Student: The target is a PD(D/E)XK endonuclease domain-containing protein from Bacillales.

Target sequence: MQLEYSSNHAHITGDFAEHLLLYWLSKNGYECIHVRHIGVDIIASKDGKRIGISVKSRSRKEGKSDYGITMNNPTKHIEKVRKTCENFDCEKYFAFVIDQMGVIKVILTPLKVVEESYRISEKSSQDWNIRRFEADIRTMIFELKW

Starting minibinder: SAEAERLARFFLEILEAFMRENGVKDVSKYERRAFVEGNDIVARIILQGKTVTVRDDGEELTATVR

Predicted complex (target, then binder):
């Protein structure tokens, strides 16, 4: 059985995405804080290593066949993540949370993988695809099936 | 165990976020439970006459509506 996706239940907001990631991190032995008003959403620590995570979520309409992502003004967003992570002595991460086709997929990947996968040169947004992140050994992925 | 119970409470937070995203303004008015069932971590609510269950059975994380 699975939860049916419908327009009345259509949007994954940042709150849902962040709580889902907090569960997974905690299950995997991370100690986490959920933060507000700085350039990342979660700071997590395990084995003396601290990571700072910016979370981006997207719900894709039924009938789409890919796990596309978007990041508005990626240059500015990445600068915020860098500054915050430097201030808090964190390694820099993104988590992309995509709700599509009865599956919510969480992709946790280092900023370096994002920069290697896509050109970060202008403020214009582009449709990025998770397949480049999925191929990278540094990326962690988990799913919630509805 | 205490670890399993802590993880189950994260499931309550996930369900509450889901409720808010679906138009529930005051989640405190709804009965909801998080618990361990055998080796599974479970959270359950009743929303608009439907039972929503989130379960981690150690292999898959699933949500169901009945």
């Amino acid at each position: 059985m699975q939860l049916e996706y419908s327009s009345n239940h259509a949007h994954i907001t940042g709150d849902f995405a962040e709580h889902l990631l907090l569960y997974w991190l905690s299950k995997n032995g991370y100690e986490c804080i959920h933060v507000r008003h700085i350039g990342v959403d979660i700071i997590a620590s395990k084995d003396g290593k601290r990571i700072g995570i910016s979370v981006k979520s997207r719900s894709r309409k039924e009938g789409k066949s890919d796990y596309g992502i978007t990041m508005n003004n990626p240059t500015k967003h990445i600068e915020k993540v860098r500054k915050t992570c430097e201030n808090f002595d964190c390694e820099k991460y993104f988590a992309f949370v995509i709700d599509q086709m009865g599956v919510i997929k969480v992709i946790l990947t280092p900023l370096k993988v994002v920069e290697e996968s896509y050109r970060i040169s202008e403020k214009s947004s582009q449709d990025w695809n998770i397949r480049r992140f999925e191929a990278d050994i540094r990326t962690m992925i988990f799913e919630l099936k509805w | 165990s205490a670890e399993a119970e802590r993880l189950a409470r994260f499931f309550l937070e996930i369900l509450e976020a889901f409720m808010r995203e679906n138009g529930v303004k005051d989640v405190s008015k709804y009965e909801r439970r998080a618990f361990v069932e055998g080796n599974d971590i479970v959270a359950r609510i009743i929303l608009q006459g439907k039972t929503v269950t989130v379960r981690d059975d150690g292999e898959e994380l699933t949500a169901t509506v009945r």

Tutor: Every structure and change in binding here is predicted, not measured.

Student: What does L61W do to the starting design?

Tutor: It brings a predicted loss. Binder Leu61, on strand 4, rests against target Leu144 and pairs its backbone with target Lys145. With tryptophan, the binder has no reliable placement, perhaps because the large ring crowds this pairing.

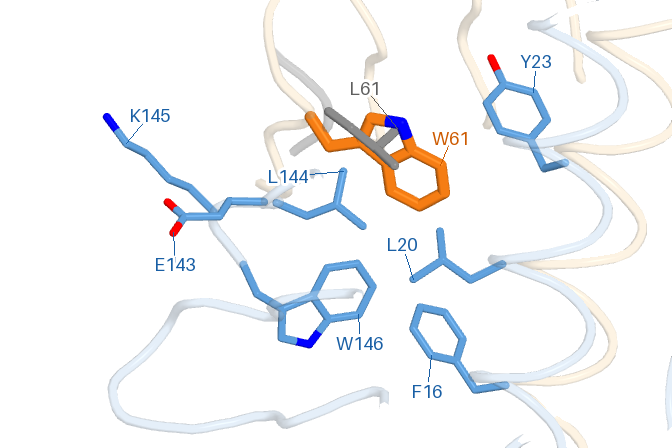
L61W near target Leu144 and Lys145, with the old side chain gray, the new one orange and target residues blue. The close-ups each come from a single predicted structure, whose polar contacts are dashed; the text goes by what most predictions agree on, which may be fewer bonds.

Student: And N22T with L61F?

Tutor: The pair is predicted to be harmful. Binder Asn22 has no consistent contact to lose, so an aromatic ring beside target Leu144 is again the suspect. The modelled complex is uncertain, though, and either mutation could be responsible.

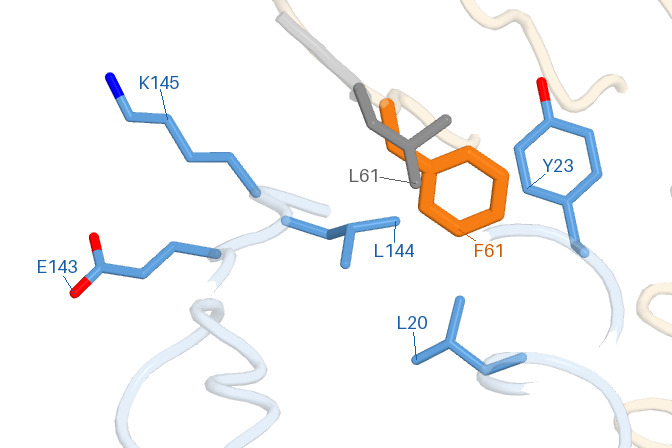
L61F near target Tyr23, Leu144 and Lys145.

Student: What about L7D?

Tutor: It is predicted to bind worse. Binder Leu7, on helix 1, lies against target Tyr23, Ser26 and Lys27. Aspartate gives no dependable structure; a short, charged side chain probably cannot replace that nonpolar packing.

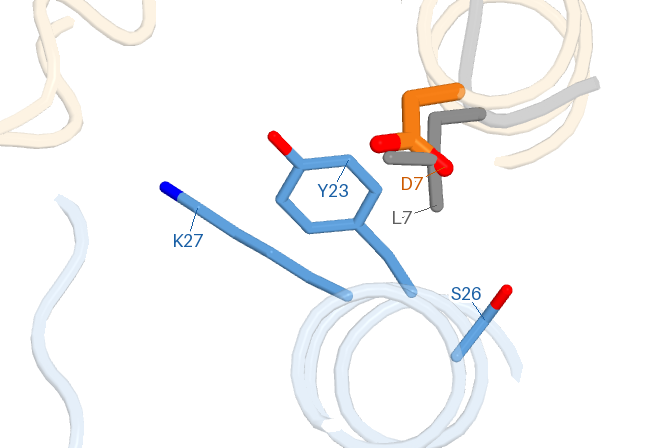
L7D beside target Tyr23, Ser26 and Lys27.

Student: How do E3Q and D56E fare?

Tutor: They give a predicted loss, with no clear binding arrangement. Binder Glu3 only grazes target Ser26, whereas binder Asp56 hydrogen-bonds to target Tyr23 and forms a salt bridge with target Lys27. Glutamate keeps the charge but may reach too far, although its effect is not isolated.

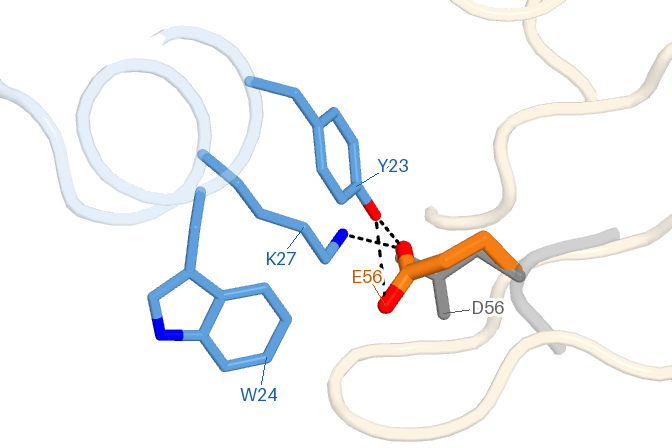
D56E beside target Tyr23, Trp24 and Lys27.

Student: What happens with F11Y and F18I?

Tutor: This variant is predicted to bind worse. Binder Phe11 touches target Tyr23, while binder Phe18 meets target Leu3, Phe16 and Trp146. Burying a hydroxyl or losing an aromatic face could each be costly, but the new complex is too uncertain to tell.

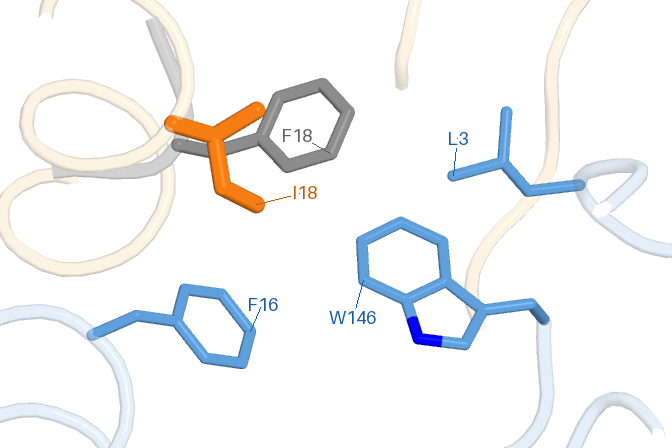
F18I, overlaid on the earlier design's pose, near target Leu3, Phe16 and Trp146.

Student: And R20G?

Tutor: It is predicted to be harmful. Binder Arg20 merely brushes target His19, so contacts do not explain the result or the uncertain placement. Glycine's flexibility may destabilize helix 1.

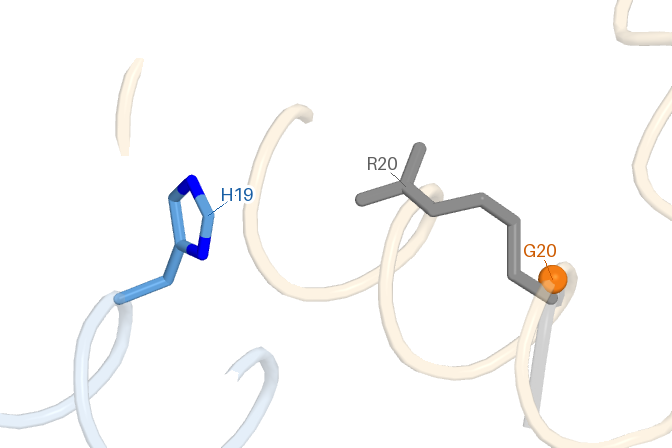
R20G, overlaid on the earlier design's pose, near target His19.

Student: What does I14Y do?

Tutor: The result is a predicted loss. Binder Ile14 nestles among Phe16, His19, Leu20 and Tyr23 on a target helix. Tyrosine yields no convincing fit, plausibly because it is too bulky for the gap between the helices.

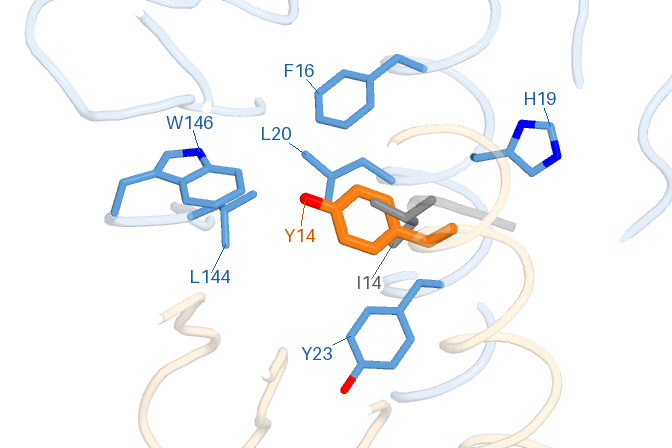
I14Y among target Phe16, His19, Leu20 and Tyr23.

Student: How about F10I with V54F?

Tutor: That is a large predicted gain, and it replaces the start as the template, the best design so far. Binder Phe10 touches target Leu22, Tyr23 and Ser26; isoleucine keeps only Tyr23. On strand 3, binder Val54 has no stable contact, but phenylalanine reaches target Phe16, Leu144 and Trp146. Binder Arg6 also gains a hydrogen bond to the backbone of target Ser26, and binder Leu61 meets target Tyr23. Filling the hydrophobic patch opposite position 54 may help, but neither mutation is tested alone.

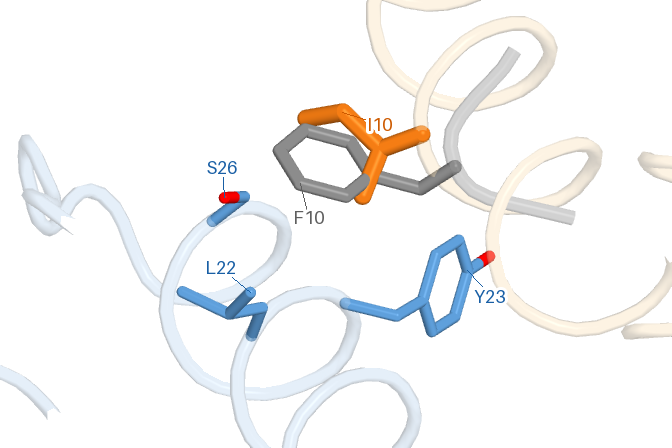
F10I beside target Leu22, Tyr23 and Ser26.

Student: What does F11L do to this template?

Tutor: It is predicted to bind worse. Leucine still touches target Tyr23, but binder Arg6 loses its hydrogen bond, and binder Glu13 and Ala17 lose their packing against target His19 and Phe16, respectively. The larger ring may help seat helix 1.

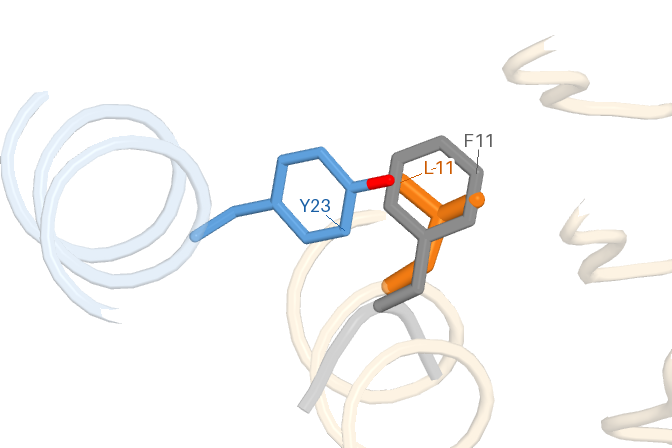
F11L beside target Tyr23.

Student: And L61F with V65Y?

Tutor: They cause a large predicted loss, leaving the binder's position unclear. In the template, Leu61 fits against target Tyr23, Phe142 and Leu144, while binder Val65 hardly reaches target Tyr5. Every aromatic tried at 61 accompanies a loss, suggesting limited room, though V65Y may contribute.

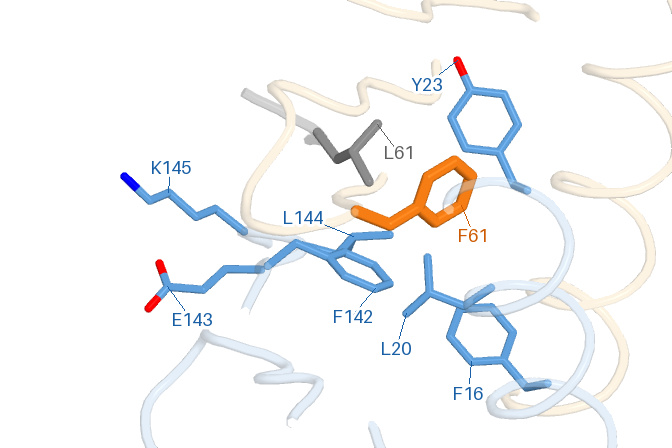
L61F, overlaid on the earlier design's pose, near target Tyr23, Phe142 and Leu144.

Student: What comes of L47Y?

Tutor: It is predicted to be very harmful. Binder Leu47, on strand 2, leans on target Leu3; tyrosine gives that up and only skims target Met1. Binder Leu61 also loses target Phe142, and binder Arg6 its hydrogen bond. The bigger, more polar side chain may disturb how the sheet sits.

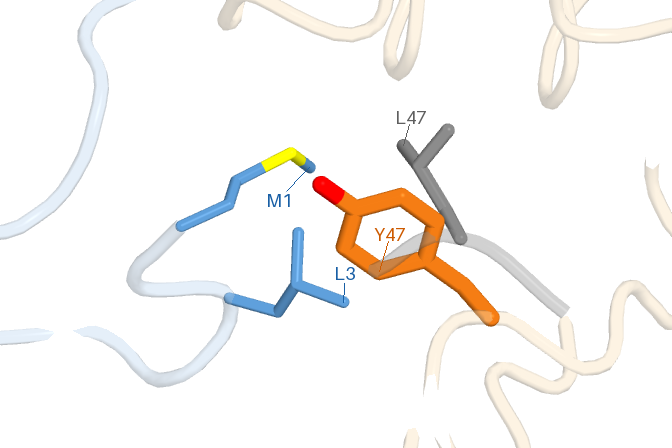
L47Y near target Met1 and Leu3.

Student: What about E13Q and A17I?

Tutor: Together they are predicted to be helpful, and both enter the template. Binder Ala17 touches target Phe16, whereas isoleucine spans target Asp15, Phe16 and His19. At binder position 13, glutamine touches His19 more lightly than glutamate does. Broader packing at 17 is a plausible cause, but removing the charge could also matter.

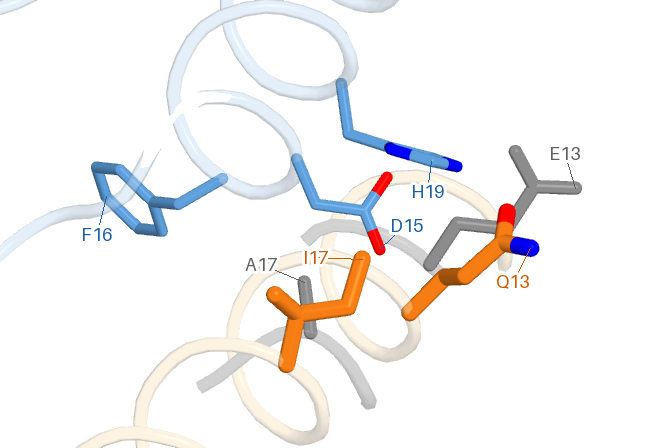
A17I and E13Q near target Asp15, Phe16 and His19.

Student: How does F54L fare?

Tutor: It is predicted to bind better and is carried forward. Binder Phe54 now lies against target Phe16 and Trp146; leucine meets target Leu144 instead. Other contacts shift: binder Met19 gains target Met1, while binder Ile14 and Leu47 lose target Tyr23 and Leu3, respectively. Leucine may offer more reach than valine while fitting more easily than a rigid ring.

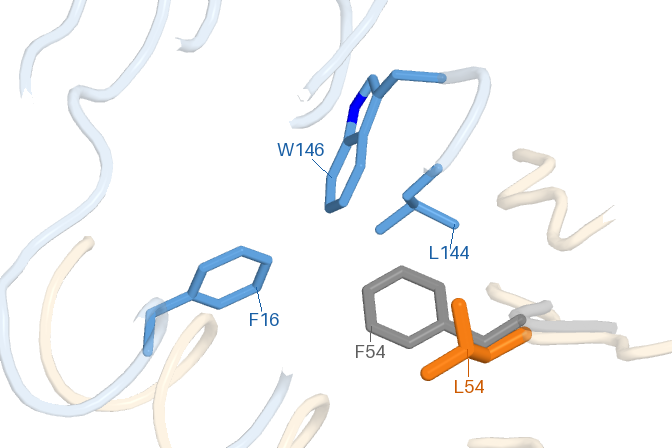
F54L near target Phe16, Leu144 and Trp146.

Student: And D56F with T62I?

Tutor: This round gives a large predicted loss and no trustworthy complex. Binder Thr62 has only glancing contact with target Leu144 and Lys145. Phenylalanine at 56 cannot form aspartate's hydrogen bond to target Tyr23 or its salt bridge to target Lys27, which is the likelier explanation, though unproven.

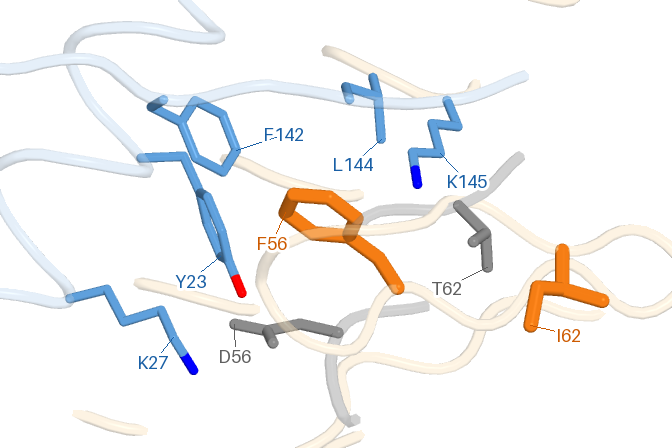
D56F and T62I near target Tyr23, Lys27, Leu144 and Lys145.

Student: What does I14A do?

Tutor: It brings a predicted gain and joins the template. Alanine keeps isoleucine's contacts with target Phe16 and His19 but gives up target Leu20, while binder Ile10 picks up target Leu22. A small, helix-favoring residue may let the helices settle together, which also fits the loss with tyrosine.

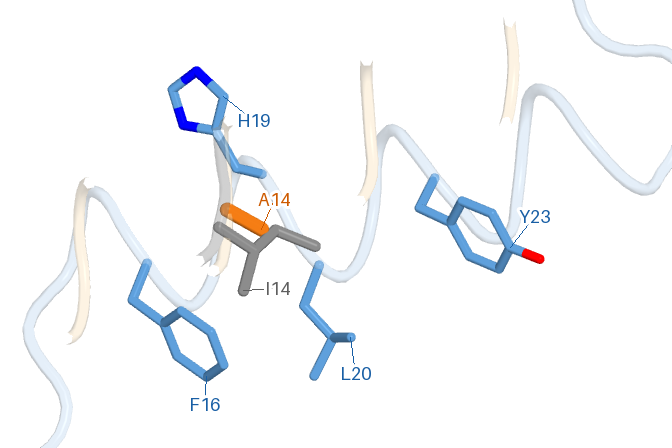
I14A among target Phe16, His19, Leu20 and Tyr23.

Student: What about I17N with K50W?

Tutor: The pair is predicted to bind far worse. Binder Asn17 still touches target Asp15 and Phe16, and hydrogen-bonds to target His19 and the Asp15 backbone. Binder Lys50 has no lasting contact, whereas tryptophan meets target Gln2 and Leu3 and hydrogen-bonds to the backbone of target Met1. These additions do not explain the loss. Burying a polar amide may be costly, and binder Asp56 loses its packing against target Lys27.

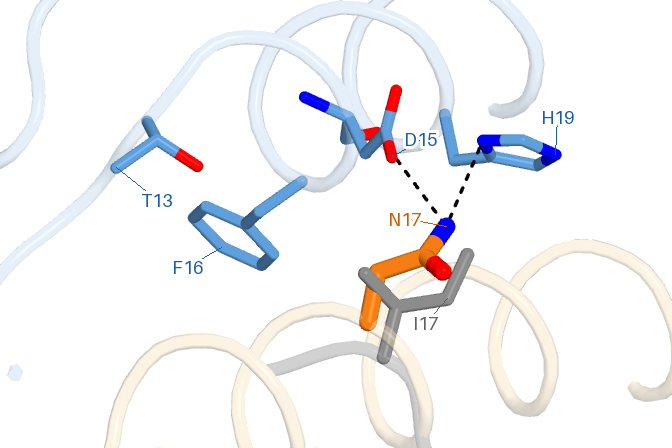
I17N near target Asp15, Phe16 and His19.

Student: Which design is best overall?

Tutor: The template carrying F10I, E13Q, I14A, A17I and V54L, which is predicted to bind far better than the start.

Final sequence: SAEAERLARIFLQALEIFMRENGVKDVSKYERRAFVEGNDIVARIILQGKTVTLRDDGEELTATVR

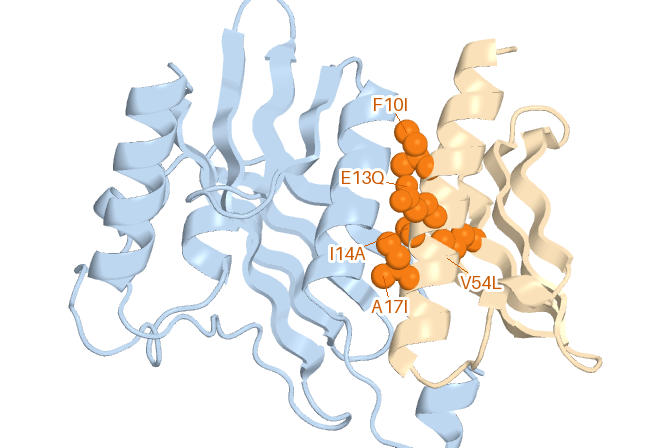
The final complex, with the target pale blue, the binder pale orange and side chains that differ from the start as orange spheres.

Student: So what does this target want from a binder?

Tutor: The predictions favor a largely nonpolar helix face along the target helix from Asp15 to Lys27. On the binder, that means Leu7, Ile10 and Phe11 around target Tyr23, a small residue at 14, a branched hydrophobic one at 17, and Phe18 against target Phe16 and Trp146. Binder Glu21 adds a hydrogen bond to target Thr13.

On the binder's sheet, they favor leucines at 54 and 61 against target Leu144, aspartate at 56 for target Tyr23 and Lys27, and backbone pairing of 61 and 63 with target Lys145.

They disfavor aspartate at 7, leucine at 11, tyrosine at 14 or 47, glycine at 20 and aromatics at 61. Paired mutations also caution against replacing Asp56 or making 17 polar. Fit appears to matter more than added bulk or extra contacts.